# Ranking nanobody variants against a phosphatase-like domain

The target is a beta-lactamase hydrolase-like protein phosphatase-like domain-containing protein from Pseudomonadota.

Target sequence: MEIRRVDAHFAVAPQLQAGDMTRLADEGFTTIICNRPDGEEPGQPPVADIAEAATAAGLAFYFIPVSGGEFPDNAVSAFREVRQKASGPVLAFCRTGTRSITLETLANPDDRSVEDRLSRAAGAGYDLQGLAESLAG

Starting nanobody, numbered sequentially rather than by an antibody scheme: EVQLVESGGGLVQPGGSLRLSCAASGFIFGLYGMSWVRQAPGKGLEWVATIGTVRNDTDYVDSVKGRFTISRDNAKKSLYLQMNSLRAEDTAVYYCARGYDDGEEFDYRGQGTLVTVSS

Structure prediction before any mutation:
Amino acid sequence: MEIRRVDAHFAVAPQLQAGDMTRLADEGFTTIICNRPDGEEPGQPPVADIAEAATAAGLAFYFIPVSGGEFPDNAVSAFREVRQKASGPVLAFCRTGTRSITLETLANPDDRSVEDRLSRAAGAGYDLQGLAESLAG
Amino acid sequence: EVQLVESGGGLVQPGGSLRLSCAASGFIFGLYGMSWVRQAPGKGLEWVATIGTVRNDTDYVDSVKGRFTISRDNAKKSLYLQMNSLRAEDTAVYYCARGYDDGEEFDYRGQGTLVTVSS
Repeated sequence: MEIRRVDAHFAVAPQLQAGDMTRLADEGFTTIICNRPDGEEPGQPPVADIAEAATAAGLAFYFIPVSGGEFPDNAVSAFREVRQKASGPVLAFCRTGTRSITLETLANPDDRSVEDRLSRAAGAGYDLQGLAESLAG
Repeated sequence: EVQLVESGGGLVQPGGSLRLSCAASGFIFGLYGMSWVRQAPGKGLEWVATIGTVRNDTDYVDSVKGRFTISRDNAKKSLYLQMNSLRAEDTAVYYCARGYDDGEEFDYRGQGTLVTVSS
């Protein structure tokens, strides 16, 4: 399990397993967001199994899937709401974390500048410079 | 519309170097894994190298390891292949290929650029 911290309140990760949930709760996370649709790869854990394990560990769990390079307004808005209402640190995951960090950057729950958001993504290992123009508008 | 345009191919002697470029448009470049693939005369497509969406996520076919370097500049929407210590067997048309989402499977490729390694 490789957690990529963006700041004290938010991290992203590649695909999680049901067995990770107890450790994530012990590390102080309160909320898990899955941004990966079921069925993308053979052997991919079903989201239902991860959600059940998260709930059993006392974590809130949200399913906000995105794919195909598309980030619909309703997914961005839902991601923003979860981030703003969370009682503690949030961990979002997809296949590599890239869709999750992109949703965070688009949703902008902390109302940060474009440059600050891109710098924070870069610190977590994600180069989102290609979004700079669309974020500025 | 997704477009991938390769450039930088040419004629080079064995042991020489070339730098290939691929200009991408029509999609958010940094969200996609990108690859170079090649087709030698009379052969099928061979995967050469892939660069992912996460920092330092590169992989190469064994025959080019240590000689070729894949890189990307997401702000310029560009993919590169630095080819050093070129050999006759590197002669091929080189294509830039886009992965599906942040995955490794290709859904688009460009027209290609010809690299000829000949004495």

All structures and mutation effects here are computed predictions, not measurements.

## 1. Asp101Asn

How should Asp101Asn rank against the starting design, the first template? Below it in predicted binding, so the template stays.

Asp101 in CDR3 forms a salt bridge with target Arg99 and hydrogen bonds to the backbone of target Gly68 and Gly69. With asparagine, the nanobody cannot be placed reliably. Asparagine is similar in size but neutral, so the carboxylate probably helps here, despite the like charge of target Glu40 nearby.

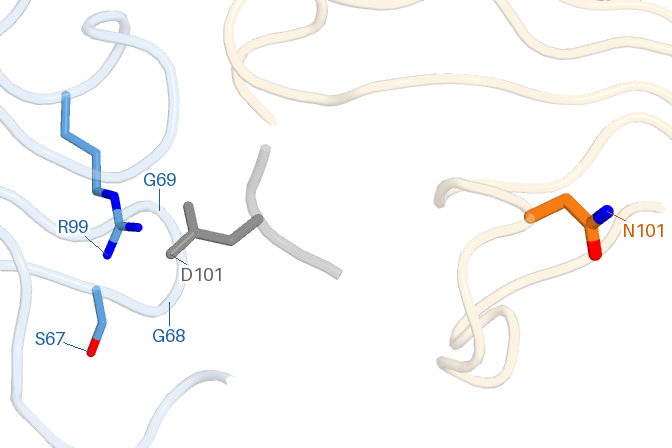
Asp101Asn laid onto the template's pose, with the old side chain gray, the new one orange, and target Ser67, Gly68, Gly69 and Arg99 blue. In every panel, a dashed line is a polar contact in that particular model; the description keeps to bonds found in a majority of the models.

## 2. Gly33Ser + Val54Ile + Arg55Asn

Would Gly33Ser + Val54Ile + Arg55Asn bind more weakly than the template, or more strongly? More weakly, by prediction, and the candidate is dropped.

Gly33 in CDR1 has no stable target contact. In CDR2, Val54 rests against target Arg4 and Tyr126, while Arg55 hydrogen bonds to the backbone of target Ala122 and Gly125. The candidate has no dependable pose, and the loss cannot be assigned to one mutation.

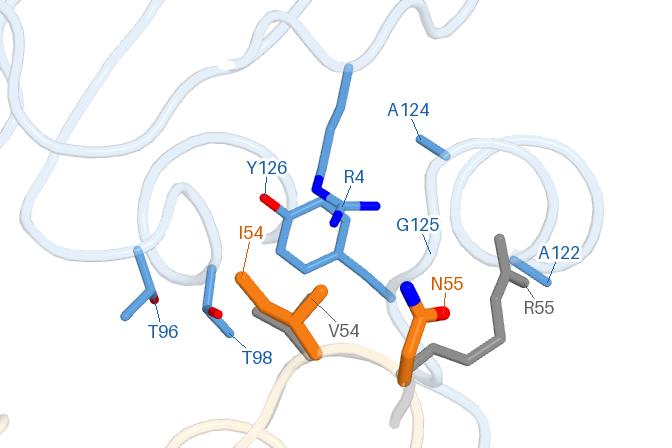
Val54Ile and Arg55Asn, with target Arg4, Ala122, Gly125 and Tyr126.

## 3. Leu31Val + Glu104Thr

Is it true that Leu31Val + Glu104Thr would leave binding unaffected? No, predicted binding rises greatly, and this candidate becomes the template.

Leu31 in CDR1 lies against target Phe71 and Thr102; valine keeps both and adds target Thr98. Binder Ile28 and Tyr32 gain packing against target Phe71 and Gly69, respectively, although binder Arg55 loses its bond to target Ala122. Position 104 in CDR3 only grazes target Arg95 before and after. The contacts suggest a closer CDR1 fit, but neither mutation is tested alone.

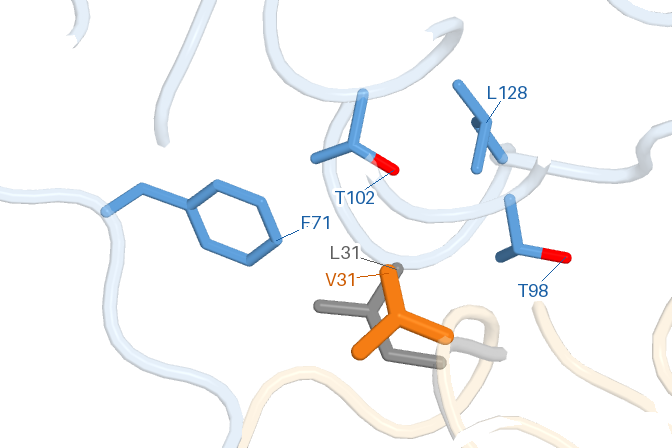
Leu31Val, with target Phe71, Thr98, Thr102 and Leu128.

## 4. Val31Ile + Tyr32Arg + Tyr100Thr

Where should Val31Ile + Tyr32Arg + Tyr100Thr rank against the template? Above it in predicted binding, and all three mutations carry forward.

Binder Ile31 keeps valine's partners. Arg32 in CDR1 retains tyrosine's hydrogen bond to the target Gly68 backbone but gives up target Gly69. Tyr100 in CDR3 brushes target Ser67 and Gly68, and threonine only the latter. Binder Asp101 also loses its salt bridge, so the contacts do not explain the gain.

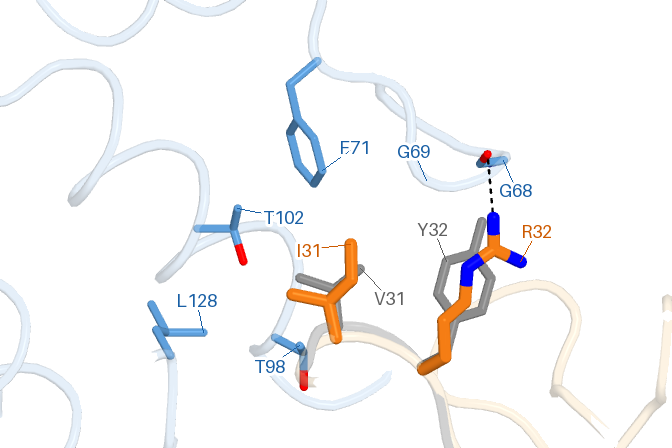
Val31Ile and Tyr32Arg, with target Gly68, Gly69, Phe71, Thr98 and Thr102.

## 5. Ile28Leu + Asp101Lys

Would Ile28Leu + Asp101Lys weaken binding or strengthen it? It is predicted to weaken it greatly, so the template stands.

Ile28 in CDR1 sits against target Phe71 and Leu131. Binder Asp101 contacts target Ser67 and Arg99 and bonds to the target's Gly68–Gly69 backbone. No reliable pose emerges for the candidate. Lysine cannot accept hydrogen bonds and would bring positive charge near target Arg99, a plausible cost, though the leucine may also contribute.

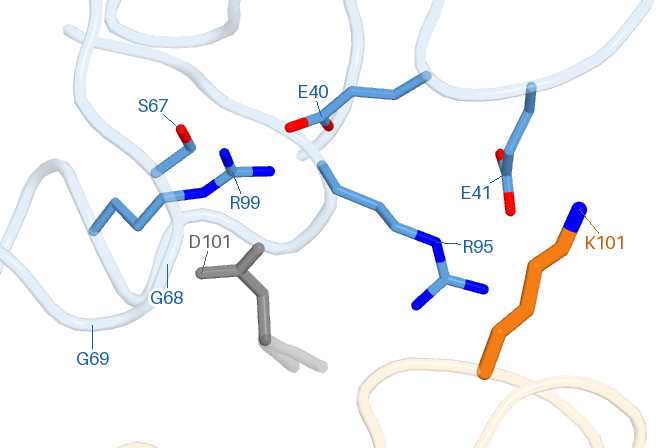
Asp101Lys laid onto the template's pose, with target Glu40, Gly68, Gly69 and Arg99.

## 6. Arg32Tyr

Would binding stay the same with Arg32Tyr? No, predicted binding drops, and arginine is kept.

Binder Arg32 hydrogen bonds to the target Gly68 backbone, whereas the restored tyrosine only skims target Gly68 and Gly69. In CDR3, Asp101 loses its packing against target Arg99, and Asp102 against target Thr98. In this template, arginine appears to help seat both loops.

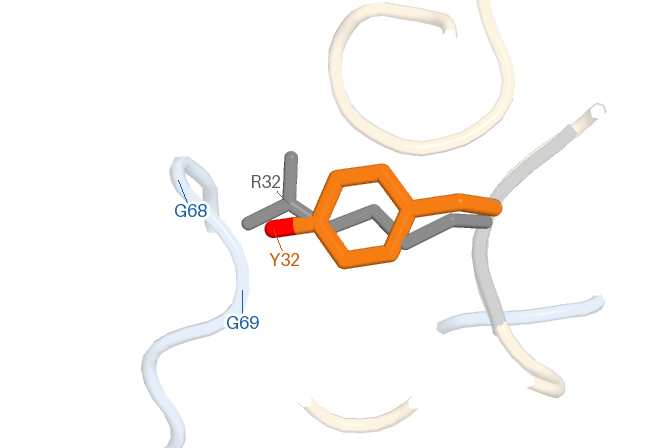
Arg32Tyr, with target Gly68 and Gly69.

## 7. Thr53Arg + Val54Tyr

How should Thr53Arg + Val54Tyr rank against the template? Far below it in predicted binding, so neither mutation is retained.

Thr53 in CDR2 both touches and hydrogen bonds to target Thr98, and binder Val54 meets target Arg4 and Tyr126. The candidate's placement is uncertain. Both replacements are much larger and may crowd a close-fitting patch, but their effects are not separated.

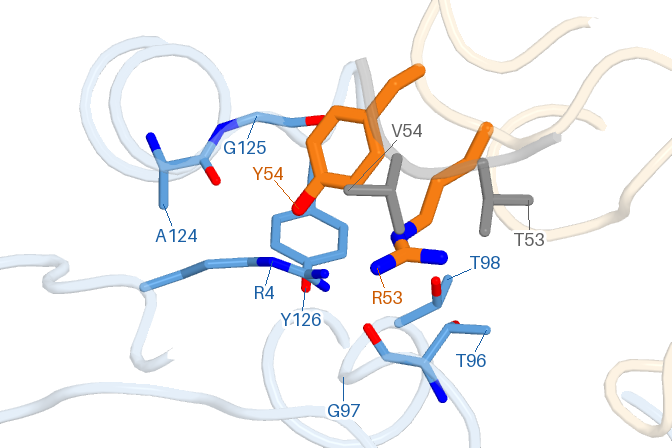
Thr53Arg and Val54Tyr laid onto the template's pose, with target Arg4, Thr98 and Tyr126.

## 8. Arg55Gly

Would Arg55Gly bind more weakly than the template, or more strongly? Far more weakly, the prediction says, and the template is unchanged.

Binder Arg55 here hydrogen bonds to the target Ala124 backbone, lies against target Gly125 and pairs with it backbone to backbone. With glycine, no convincing complex is predicted. Glycine could in principle keep the backbone pairing, so the loss probably reflects the missing side chain or a more flexible CDR2.

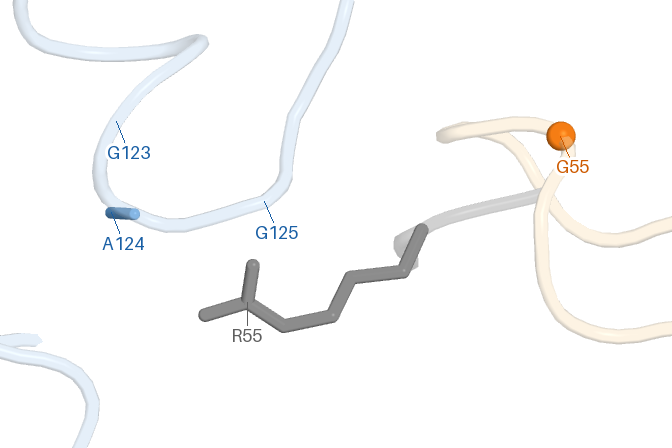
Arg55Gly laid onto the template's pose, with target Gly123, Ala124 and Gly125.

## 9. Thr53Ile

Is it true that Thr53Ile would make no difference to binding? No, predicted binding falls sharply, and threonine stays.

Isoleucine shares threonine's branching at the beta carbon, but is larger and has no hydroxyl. The candidate finds no dependable pose. Binder Thr53's hydrogen bond to target Thr98, its compact size, or both seem important.

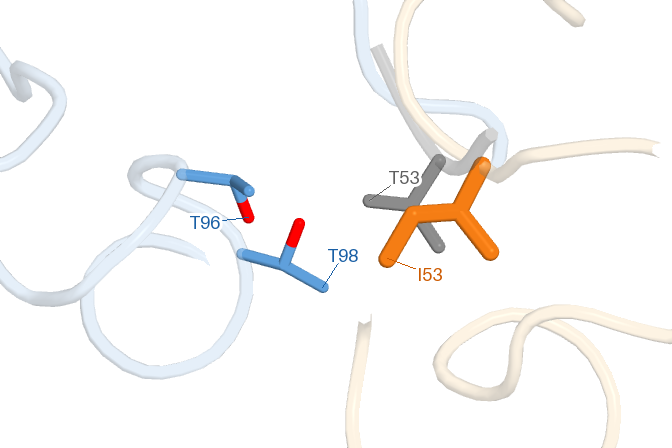
Thr53Ile, with target Thr96 and Thr98.

## 10. Ile28Gln + Ile31Leu + Thr53Asn

Where does Ile28Gln + Ile31Leu + Thr53Asn rank against the template? Far below it in modelled binding, and the candidate is set aside.

Binder Ile28 and Ile31 share target Phe71, while binder Ile31 and Thr53 share target Thr98. The new pose is too uncertain to read. Glutamine brings polarity to a hydrophobic contact, leucine moves a branch point, and asparagine alters hydrogen-bond geometry; any of these could contribute.

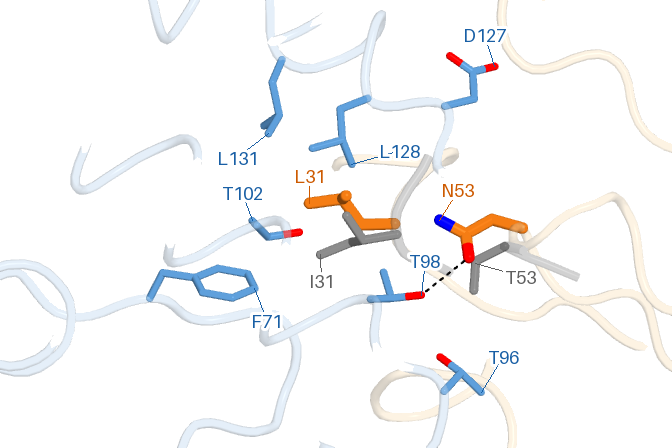
Ile31Leu and Thr53Asn, with target Phe71, Thr96, Thr98 and Thr102.

## 11. Ile31Leu

Would Ile31Leu alone make binding weaker or stronger? Much weaker, by prediction, so isoleucine remains.

Leucine keeps target Phe71 and Thr102 but loses target Thr98. Binder Ile28 also comes away from target Phe71, although binder Arg55 regains its bond to target Ala122. This reverses contact changes seen in candidate 3 and suggests that the site prefers a beta-branched side chain. Leucine and isoleucine are isomers, so shape is the likely difference.

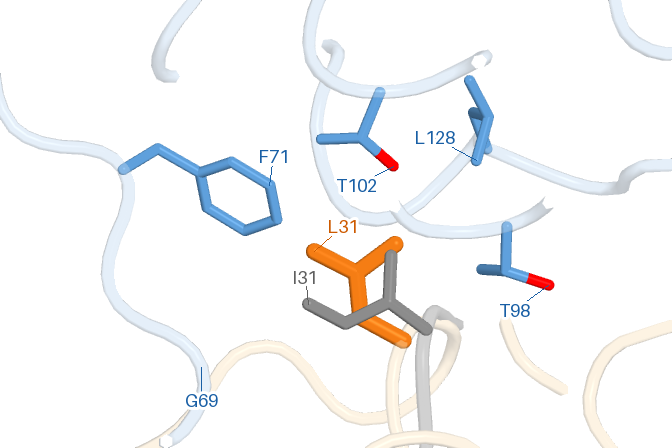
Ile31Leu, with target Phe71, Thr98 and Thr102.

## 12. Gly30Asp

Would Gly30Asp leave binding unaffected? No, predicted binding rises, and this candidate becomes the template.

Gly30 in CDR1 makes only slight contact with target Asp127. Aspartate settles against target Leu128 and Gly130 and hydrogen bonds to the backbone of target Gly130 and Leu131. Binder Ile31 also gains target Gly69. The new bonds lie at the start of a target helix, where exposed backbone NH groups typically welcome a carboxylate, which may explain the gain.

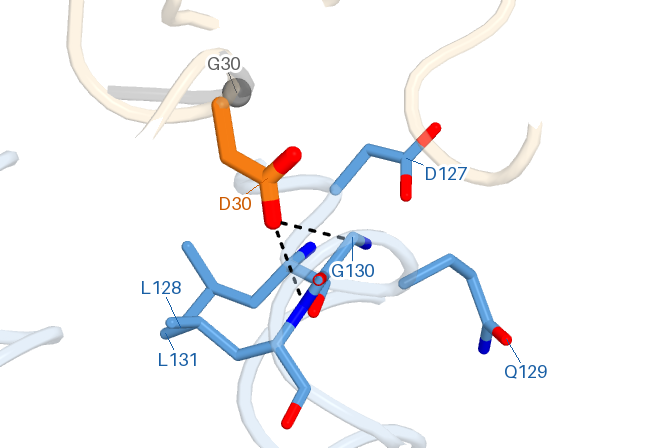
Gly30Asp, with target Asp127 through Leu131.

## 13. Asp30Phe + Val54Tyr

How should Asp30Phe + Val54Tyr rank against the template? Below it in predicted binding, so the template holds.

Phenylalanine touches target Thr102, Leu128, Gly130 and Leu131 but lacks aspartate's hydrogen bonds. Tyrosine keeps valine's partners and adds target Gly125. Binder Asp102 gains a salt bridge with target Arg99, while binder Ile28 loses target Leu131 and binder Ile31 loses target Thr102. The phenylalanine may be displacing its neighbors, though the tyrosine could share the cost.

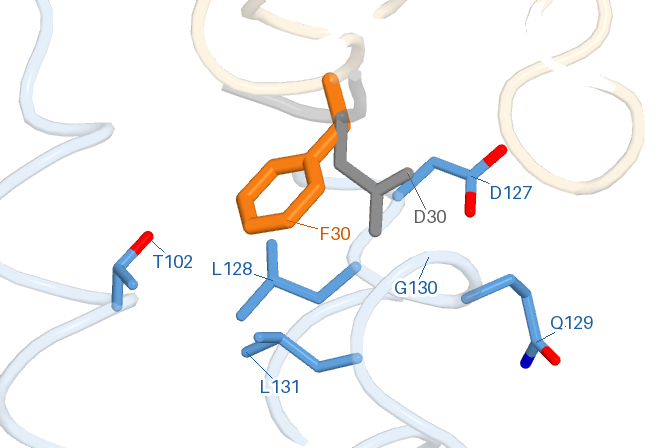
Asp30Phe, with target Thr102, Leu128, Gly130 and Leu131.

## 14. Arg32Phe + Asp101Asn + Asp102Thr

Would Arg32Phe + Asp101Asn + Asp102Thr bind more weakly or more strongly? Weaker binding is expected, and none of the mutations is kept.

In the template, binder Arg32 and Asp101 bond to the target Gly68 backbone, and the backbone of binder Asp102 bonds to target Arg95. Afterward, phenylalanine leans on target Gly69, asparagine only brushes target Glu40, Arg95 and Arg99, and threonine meets target Glu41. The lost hydrogen bonds plausibly account for the combined decline.

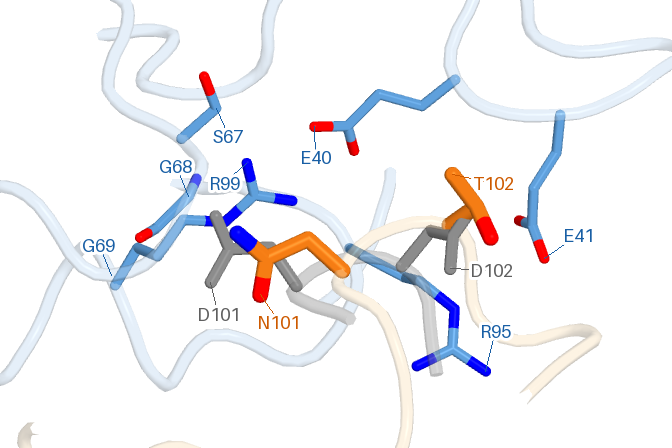
Asp101Asn and Asp102Thr, with target Glu40, Glu41, Gly68, Arg95 and Arg99.

## 15. Ile28Val + Arg32Gly + Asp101Ile

Is it true that Ile28Val + Arg32Gly + Asp101Ile would leave binding as it is? No, predicted binding drops steeply, and the template is retained.

The candidate cannot be positioned with confidence. Valine shortens the side chain reaching target Phe71 and Leu131, while the other mutations remove side chains that bond to target Gly68. These losses may add up, but none is isolated.

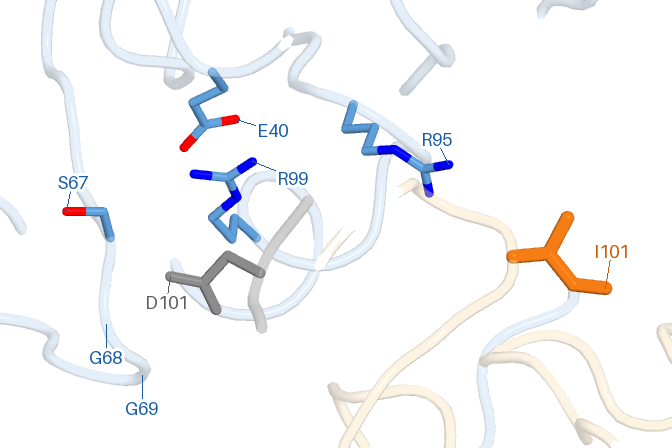
Asp101Ile laid onto the template's pose, with target Ser67, Gly68, Gly69 and Arg99.

## What the predictions favor

The best design is candidate 12, which carries Gly30Asp + Leu31Ile + Tyr32Arg + Tyr100Thr + Glu104Thr. Its interface is confidently modelled, and its predicted binding is far better than the start's.

Final sequence: EVQLVESGGGLVQPGGSLRLSCAASGFIFDIRGMSWVRQAPGKGLEWVATIGTVRNDTDYVDSVKGRFTISRDNAKKSLYLQMNSLRAEDTAVYYCARGTDDGTEFDYRGQGTLVTVSS

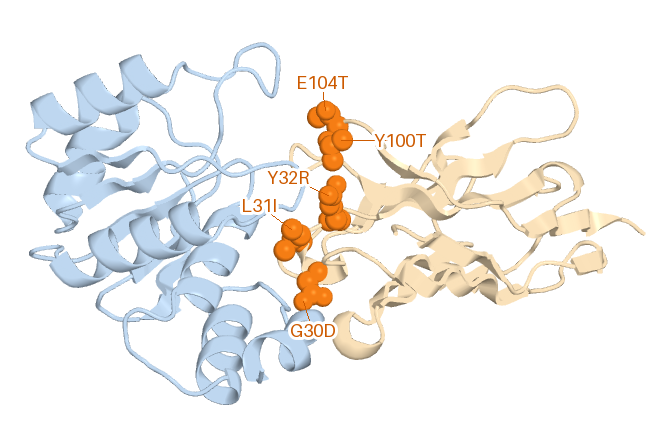
The whole final complex, with the target pale blue, the binder pale orange and side chains that differ from the start as orange spheres.

In CDR1, the predictions favor beta-branched Ile31 or Val31 against target Phe71, Thr98 and Thr102, with hydrophobic Ile28 alongside, although position 28 is never varied alone. They also favor polar side chains that meet exposed target backbone: binder Asp30 at target Gly130 and Leu131, and binder Arg32 and Asp101 at target Gly68.

In CDR2, they favor small, hydroxyl-bearing Thr53 at target Thr98 and Arg55 along target Gly125. Binder Val54 and Asp102 also contact the target but change only in combinations. Framework Asn74 and Lys77, which meet target Asp127 and Gly130, are untested.

The clearest binder changes to avoid, according to the predictions, are leucine at 31, tyrosine at 32, larger residues at 53, glycine at 55 and loss of the carboxylate at 101. Candidates that trade hydrogen bonds to the target backbone for aromatic packing also rank lower.